Variants of a minibinder against a TetR/AcrR family transcriptional regulator

The starting design is a 91-residue minibinder built from helices and strands, and it has no reliably predicted position on its target, a TetR/AcrR family transcriptional regulator from Actinomycetota. All structures here are modelled, so every effect on binding is a prediction and not a measurement.

Target sequence: MSASPTRRADAQRNREKILAVAREAFAGSGHDISMAEISRRAGVGMATLYRNFASRLELLEALYQDEVDAVCAAAETIEGETPGAVFTAWLHRFLVFTAGKRPIAAELLTHVDGDDPVFGRSRARVLAAGGGLLAAAQEAGEIRRDLALEQILDMIVAMGGINGDTAYLDPIIRAVLDGLRPPAGA

Starting design: SEEIKKQVIKFLNENKKKILKSLEEAMKEGEDEVIFEMELESGQEVILVLPGEKDDLDEIEVYVAEKEPDYPGDPILSFIFPLGKKEIENQ

Predicted starting complex, target first:
């Protein structure tokens, strides 16, 4: 035995296990999963769970930030043949984020106001992450110049609230994304 | 709340020897925690979760949770309780 893991490394591993279990549970049929069930599925004791997340609110905030981190990271890694393709692919990722975070956000709103800094800081991070992608796509003449990123993301968020299966949603998504092309004769 | 904490502290004070023994057994067996149930004056049942991996039993962490059928539920409050291992062993 040449070295032992640090207590910090063990705590990080437990935190990650808890978040992975919770993420799956909230993405599924509901956000009514108990802290006890999360603990059981993660294979950790309740004391370990509470030490990592002192409240259900803390866990929900961490899950929400994980989703934000993922969409922001995607802005740096998404590939496409053109700047417009990169931006559009990132918008698809943002749409998935919007749908995935909805149950988490809904439960957060039972504990905090919609004005809570968690939402504003998250919005600012996403805007900063996507700004360069939009700018590059607009400069390439592939995305219309008369919409700000804020407006485009607000439209995607609104669309993400539409109930339906893939067959119902796909034409809506295509219509919205097609509308981001530069207008004819512009 | 402070009222719930006060009642839990009373329960802990009344059961110090039992708690110490349970924690020492949990540490020996490598168990994650020791669990106690109690009823508040309101009639609400709660679960007390005490970490089993504590090095020093003079002060212990106490997590108070809602009771669910088979498991502790959502956390209500947490605090540090002076168990006083040396004092207990001198009696």
């Amino acid at each position: 035995m040449s070295a032992s893991p640090t207590r910090r490394a063990d705590a990080q591993r437990n935190r990650e296990k808890i978040l992975a279990v919770a993420r799956e549970a909230f993405a599924g049929s509901g956000h009514d999963i108990s802290m006890a069930e999360i603990s059981r599925r993660a294979g950790v004791g309740m004391a370990t769970l509470y030490r990592n997340f002192a409240s259900r609110l803390e866990l929900l905030e961490a899950l929400y930030q994980d989703e934000v981190d993922a969409v922001c990271a995607a802005a740096e890694t998404i590939e496409g043949e053109t700047p417009g393709a990169v931006f559009t692919a990132w918008l698809h990722r943002f749409l998935v984020f919007t749908a995935g975070k909805r149950p988490i956000a809904a439960e957060l709103l039972t504990h905090v106001d919609g004005d809570d800094p968690v939402f504003g800081r998250s919005r600012a991070r996403v805007l900063a992450a996507g700004g360069g992608l939009l700018a590059a796509a607009q400069e390439a003449g592939e995305i219309r110049r008369d919409l700000a990123l804020e407006q485009i993301l607000d439209m995607i968020v609104a669309m993400g609230g539409i109930n339906g299966d893939t067959a119902y949603l796909d034409p809506i998504i295509r219509a919205v994304l097609d509308g981001l092309r530069p207008p004819a004769g512009a | 709340s402070e009222e719930i904490k006060k009642q839990v502290i009373k329960f802990l004070n009344e059961n110090k020897k039992k708690i110490l023994k349970s924690l020492e057994e949990a540490m020996k067996e490598g168990e994650d925690e020791v669990i106690f149930e109690m009823e508040l004056e309101s009639g609400q049942e709660v679960i007390l979760v005490l970490p089993g991996e504590k090095d020093d039993l003079d002060e212990i962490e106490v997590y108070v949770a809602e009771k669910e059928p088979d498991y502790p539920g959502d956390p209500i409050l947490s605090f540090i309780f002076p168990l006083g291992k040396k004092e207990i062993e001198n009696q």

Each trial introduces a pair of mutations into the running best, initially the starting design, and is judged against it. Mutations always refer to the binder.

Trial 1 combines p.Glu33Met in the first strand with p.Gly73Trp in the fourth, and ranks worse than the starting design. The mutations remove a negative charge and put a bulky ring on a formerly flexible position. Neither design docks convincingly, so contacts cannot explain the difference.

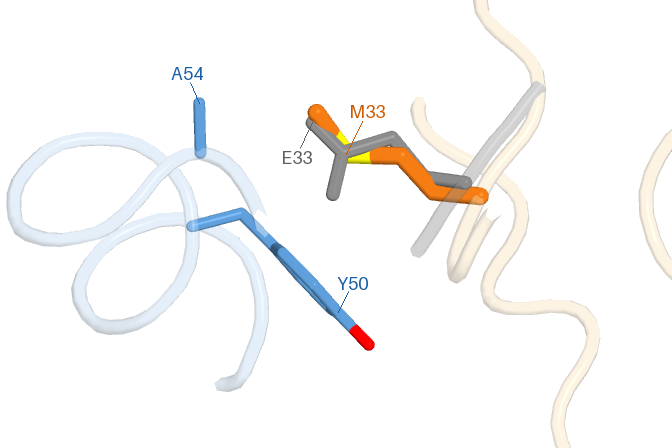
The p.Glu33Met site with target Tyr50 and Ala54, the old binder laid onto the new pose; in close-ups, old side chains are gray, new ones orange and target residues blue. These views use one predicted model apiece and draw its polar contacts as dashes; some don't hold up in repeat predictions, and the text doesn't count them.

Trial 2, with p.Leu23Phe in the first helix and p.Glu45Pro in the second strand, scores below the starting design. Placement on the target remains uncertain. Proline lacks the backbone NH used in strand pairing and may disturb the sheet, although the larger helix residue could also be responsible.

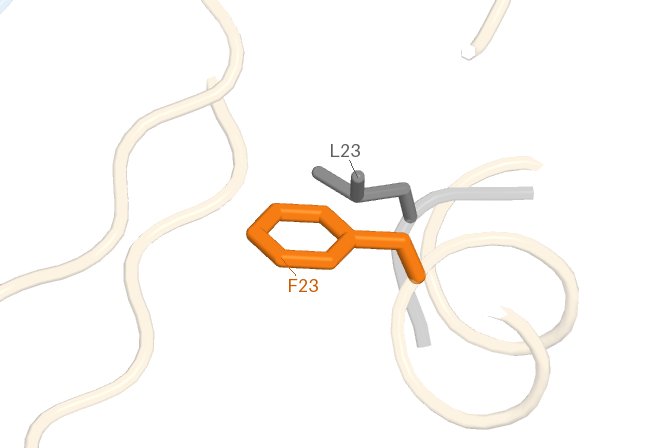
The p.Leu23Phe site, with the old binder laid onto the new pose and no target residue near enough to draw.

Trial 3 introduces p.Tyr63Phe in the third strand and p.Tyr71Gly in the fourth, and predicted binding is far stronger. The binder now takes a well-defined position, with Phe63 resting against target Ala47 and Tyr50 and Gly71 just grazing target Ala36. Losing the hydroxyl at 63 plausibly suits this largely nonpolar patch, and losing the ring at 71 may ease the approach, but the effects cannot be separated. This variant becomes the running best.

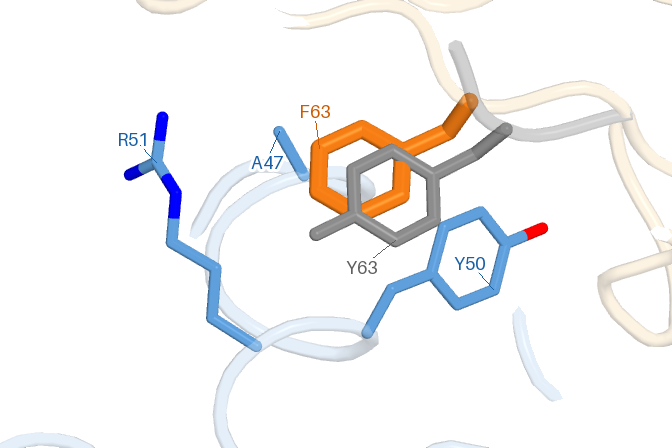
The p.Tyr63Phe site with target Ala47, Tyr50 and Arg51.

In trial 4, p.Glu33Leu and the loop mutation p.Asp70Ser give a design that ranks far worse. In the running best, Glu33 lies against target Gly45 and Met46 and hydrogen-bonds to the backbone of target Met46 and Ala47. Binder Asp70 hydrogen-bonds to target Ser34 and holds target Arg40 through a salt bridge and a backbone hydrogen bond. The variant has no dependable placement, which suggests that one or both carboxylates anchor the binder.

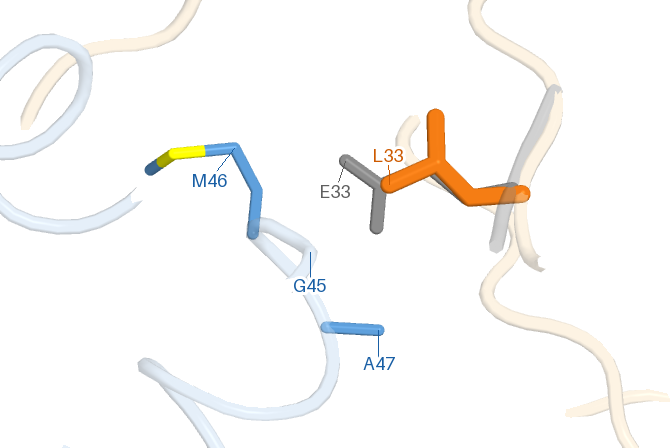
The p.Glu33Leu site with target Gly45, Met46 and Ala47, the variant laid onto the earlier design's pose.

Trial 5 pairs p.Glu33Gln with p.Asp74His in the fourth strand, and predicted binding is weaker. Gln33 preserves the packing and the hydrogen bond to target Met46 but loses the bond to Ala47, perhaps because an amide accepts hydrogen bonds less well than a carboxylate. Whereas Asp74 leans on target Arg56 and bonds to its backbone, His74 only brushes target Ser55. Binder Pro75 also loses contact with target Ala54.

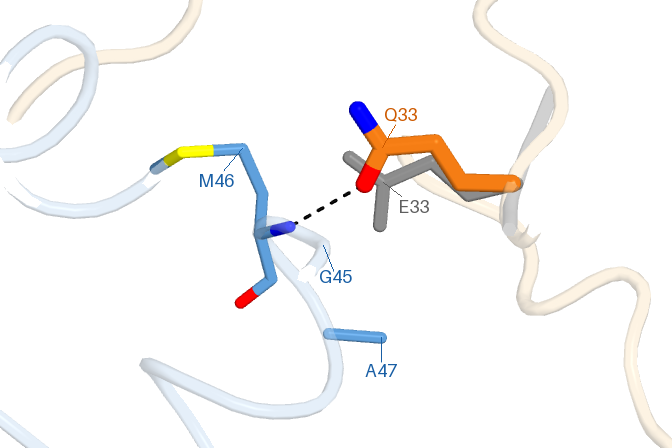
The p.Glu33Gln site with target Gly45, Met46 and Ala47.

Trial 6 places p.Asn13Glu in the first helix and p.Ile88Glu in the second, and ranks about level with the running best. Neither position engages the target consistently before or after, which probably explains the tolerance. The mutations are not kept.

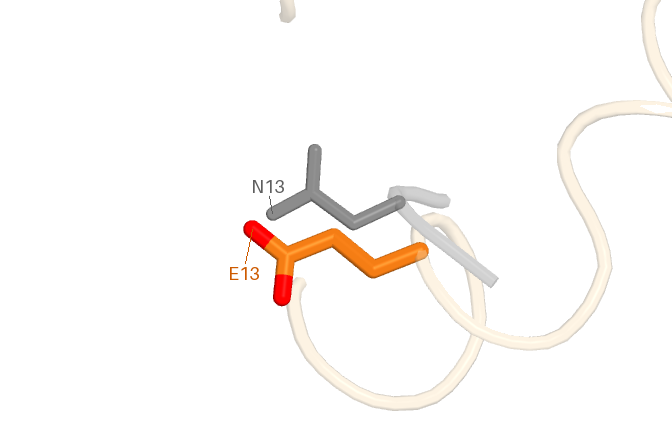
The p.Asn13Glu site, with no target residue close enough to show.

Trial 7, carrying p.Glu61Leu in the third strand and p.Asp70Leu, scores far below the running best. Binder Glu61 ordinarily forms a salt bridge with target Arg51, as Asp70 does with target Arg40. Leucine can replace neither interaction, and the variant no longer docks reliably. These arginines appear to favor acidic partners over hydrophobic ones.

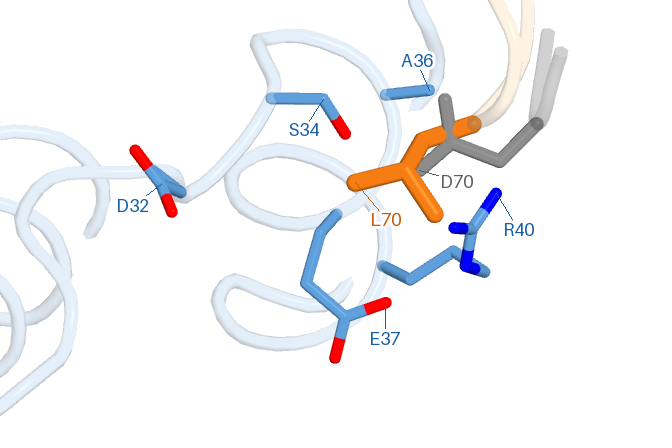
The p.Asp70Leu site with target Asp32, Ser34, Ala36, Glu37 and Arg40, the variant laid onto the earlier design's pose.

Trial 8 makes p.Ile35Phe in the first strand together with p.Asp74Asn, and ranks better. Ile35 has no lasting contact with the target, whereas the longer Phe35 reaches target Met46, and aromatic rings generally pack well with methionine. Asn74 retains the hydrogen bond to the backbone of target Arg56 while giving up the packing against that residue. The new aromatic contact is a plausible source of the gain, though it is not tested alone. Both mutations enter the running best.

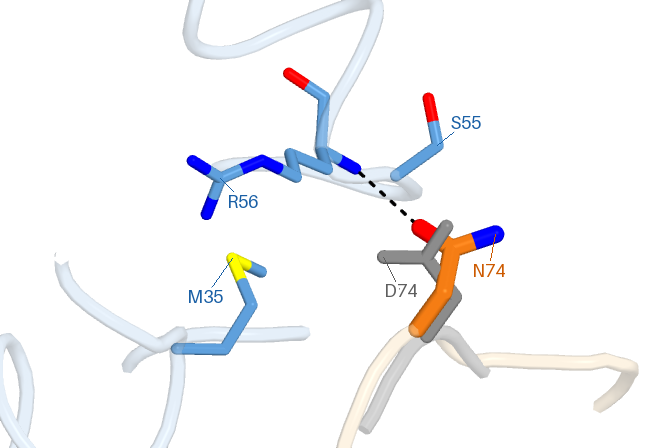
The p.Asp74Asn site with target Met35, Ser55 and Arg56.

With the loop mutations p.Asp70Asn and p.Pro75Val in trial 9, predicted binding is far weaker. Asn70 merely skims target Ser34 and Ala36, without the hydrogen bonds or the Arg40 salt bridge of aspartate. Pro75 lies against target Tyr50 and Ser55, while Val75 meets Tyr50 and Ala54 and adds a backbone-to-backbone hydrogen bond with Ala54. Packing also shifts elsewhere: binder Leu48 and Leu50 gain contacts as Val49, Pro51 and Phe63 lose some. The missing charge at 70 seems the likelier cause, even though the mutation relieves a close approach to the like-charged target Glu37.

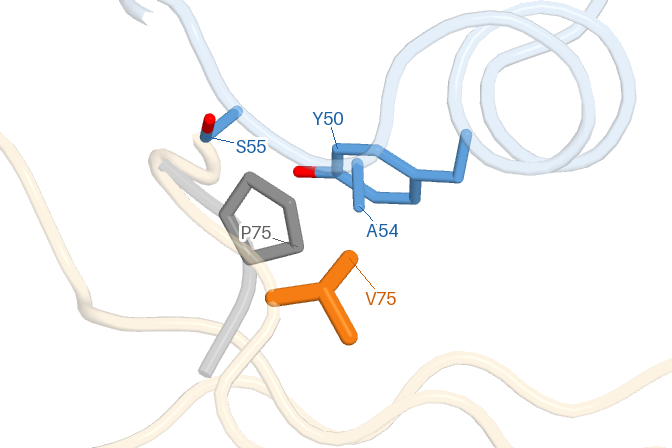
The p.Pro75Val site with target Tyr50, Ala54 and Ser55.

Trial 10 joins p.Pro51Ala in the second strand to the reversion p.Gly71Tyr, and scores below the running best. Binder Pro51 sits against target Ala47, but alanine makes only glancing contact with target Ala47 and Arg51. Tyr71 now presses on target Ala36 and binder Glu61 gains packing with target Arg51, while binder Asp70 loses its backbone hydrogen bond to target Arg40. The restored ring may displace the neighboring loop, or the looser fit of alanine may be the cost.

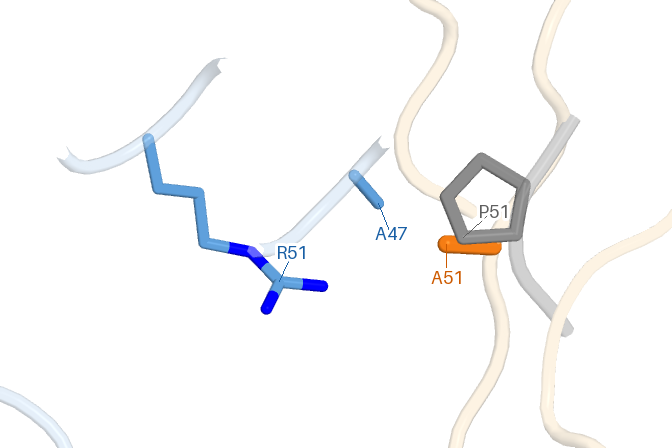
The p.Pro51Ala site with target Ala47 and Arg51.

Trial 11 changes two loop positions through p.Glu53Asp and p.Pro75Leu, and predicted binding is stronger. Glu53 has no persistent partner, but the shorter Asp53 forms a salt bridge with target Arg51. Leu75 stays against target Tyr50, exchanges Ser55 for Ala54, and hydrogen-bonds to Ala54 backbone to backbone, probably using the NH that proline lacks. Valine makes the same contacts in trial 9, which further points to position 70 as the problem there. Either mutation could contribute here, and both are carried forward.

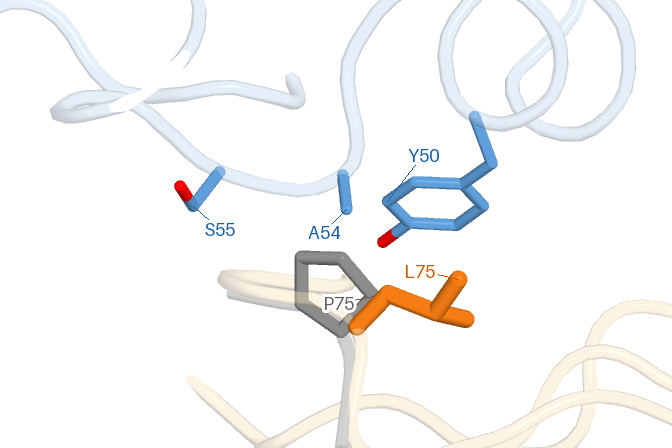
The p.Pro75Leu site with target Tyr50, Ala54 and Ser55.

In trial 12, p.Gln44Glu and p.Pro51Asp, both in the second strand, leave the ranking essentially unchanged. Position 44 has no stable contact in either form. Binder Asp51 maintains the packing against target Ala47 and adds a salt bridge to target Arg51. That bridge may offer little because binder Asp53 and Glu61 already pair with the same arginine. The running best stays as it is.

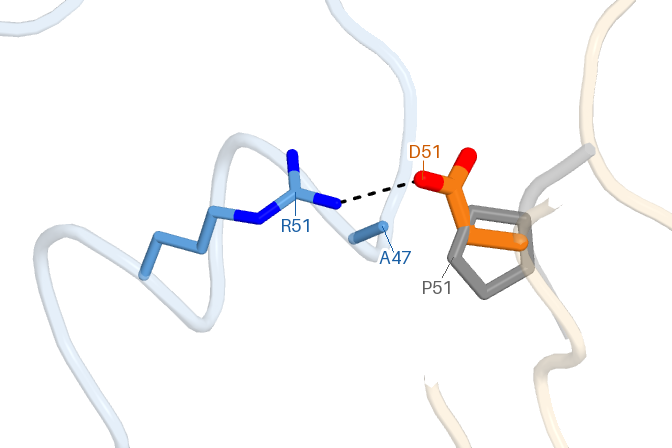
The p.Pro51Asp site with target Ala47 and Arg51.

Trial 13 combines p.Glu33Leu with p.Glu61Gly and ranks far worse. Leu33 still fits against target Gly45 and Met46, but its side chain cannot hydrogen-bond to the target backbone. Gly61 gives up the salt bridge with target Arg51, and packing is lost between binder Val49 and target Met46 and between binder Phe63 and target Arg51. Nonpolar contact at 33 apparently cannot make up for the polar interactions this pair removes.

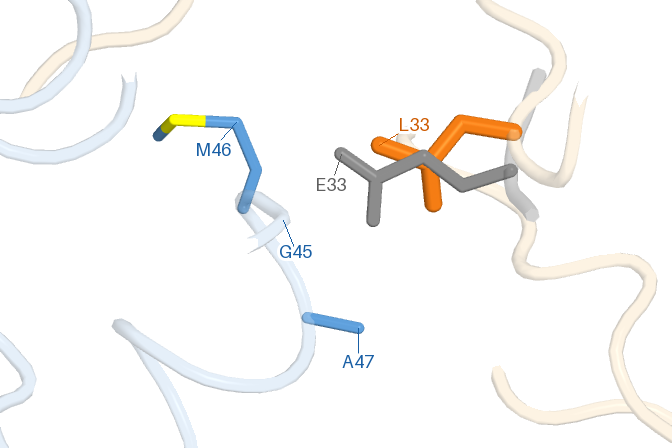
The p.Glu33Leu site with target Gly45, Met46 and Ala47.

Trial 14 introduces p.Asp53Tyr and p.Gly73Tyr, giving weaker predicted binding. Tyr53 loses the salt bridge to target Arg51 and finds no regular partner. Tyr73 keeps the backbone hydrogen bond that glycine makes to target Tyr50 and adds packing against target Met35 and Arg56, yet binder Asp70 loses its hold on target Arg40. The lost charge pairs seem to outweigh the added surface.

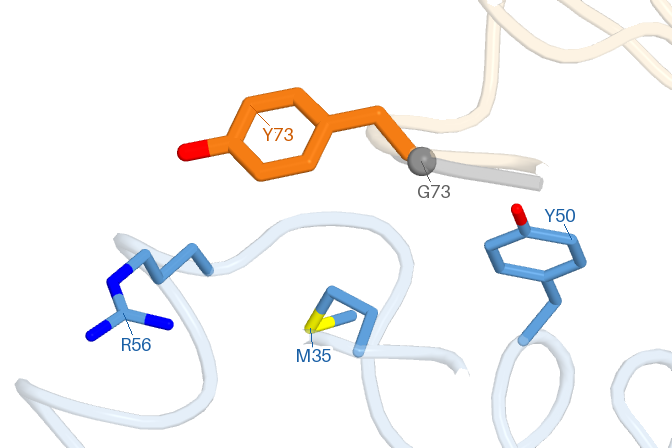
The p.Gly73Tyr site with target Met35, Tyr50 and Arg56.

Trial 15, with p.Pro51Tyr and p.Asp53Gln, scores about the same as the running best and is not retained. Binder Tyr51 takes over the contact with target Ala47, while target Arg51 loses both its salt bridge to position 53 and its packing with binder Phe63. The contacts do not explain why these losses cost so little. The Asp53 bridge may be dispensable, or the tyrosine may compensate.

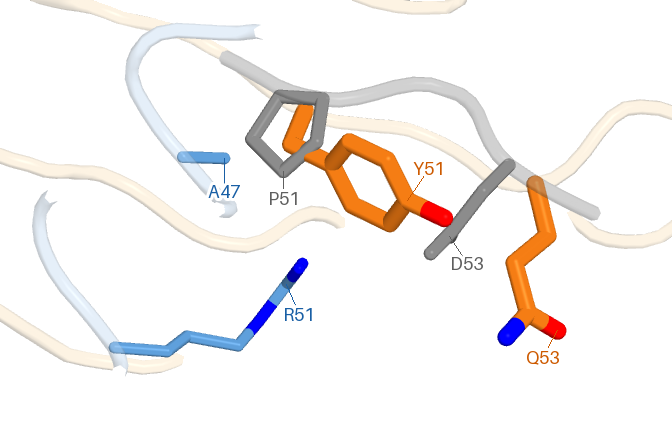
The p.Pro51Tyr and p.Asp53Gln sites with target Ala47 and Arg51.

Trial 16 pairs p.Glu33Leu with p.Leu75Glu and scores far below the running best. No trustworthy placement remains, so only the former contacts offer guidance. Leucine again removes the carboxylate that binds the backbone of target Met46 and Ala47, and glutamate brings a charge to the largely nonpolar contact with target Tyr50 and Ala54. Both are plausible liabilities.

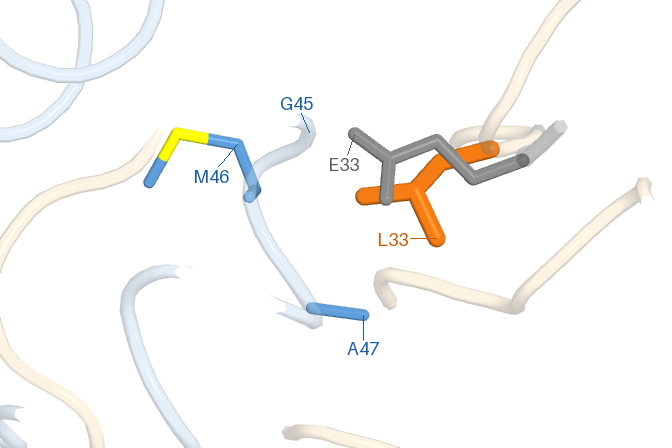
The p.Glu33Leu site in the variant laid onto the earlier design's pose, with target Gly45, Met46 and Ala47.

Trial 17 restores two starting residues through p.Asn74Asp and p.Leu75Pro, and ranks worse. In the running best, Asn74 rests on target Ser55 and hydrogen-bonds to the backbone of Arg56, whereas Asp74 here only lies against Arg56. Pro75 contacts target Tyr50, Ala54 and Ser55 but lacks the backbone bond to Ala54. Although binder Val49 gains contact with target Tyr50, the hydrogen bonds to this target loop appear to matter more.

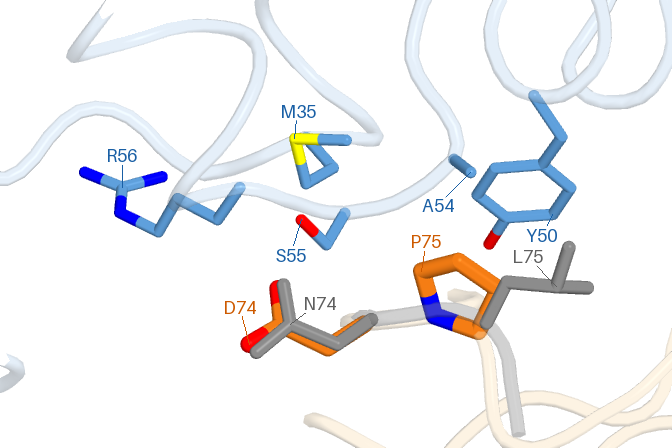
The p.Leu75Pro and p.Asn74Asp sites with target Met35, Tyr50, Ala54, Ser55 and Arg56.

The best design overall is that of trial 11, which ranks far better than the start and has a confidently predicted interface. It carries p.Ile35Phe, p.Glu53Asp, p.Tyr63Phe, p.Tyr71Gly, p.Asp74Asn and p.Pro75Leu.

Final design: SEEIKKQVIKFLNENKKKILKSLEEAMKEGEDEVFFEMELESGQEVILVLPGDKDDLDEIEVFVAEKEPDGPGNLILSFIFPLGKKEIENQ

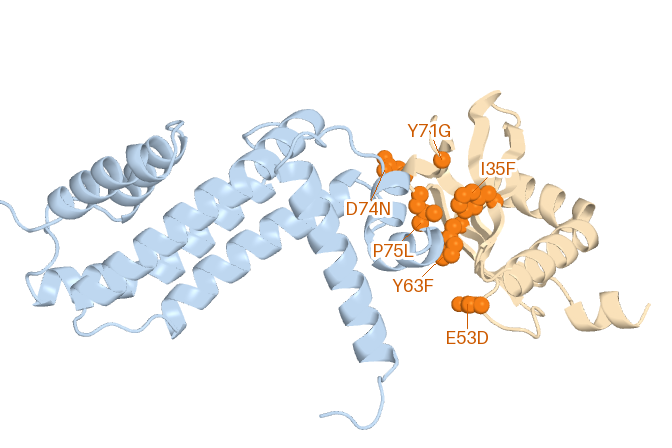
The whole final complex, with the target in pale blue, the binder in pale orange and side chains that differ from the start as orange spheres.

Against this target, the predictions favor acidic anchors around a nonpolar center, with the caution that every mutation is assessed as part of a pair. The apparent anchors are binder Glu33 at the backbone of target Met46 and Ala47, Asp70 at target Ser34 and Arg40, and Glu61 at target Arg51. Binder Asp53 also pairs with Arg51 but seems less essential, and a further acid nearby brings no evident gain. In the center, the favored design sets Phe35, Val49 and Pro72 against target Met46, Phe63 against target Ala47, Tyr50 and Arg51, and Ala65 against target Tyr50. Binder position 51 appears to accept varied side chains that stay packed against target Ala47. Toward the target loop from Ala54 to Arg56, the predictions prefer Asn74 and a hydrophobic residue with a free backbone NH at 75, such as leucine. They argue against neutralizing positions 33, 61 or 70, against proline or glutamate at 75, and against replacing the glycines at 71 and 73 with bulky rings.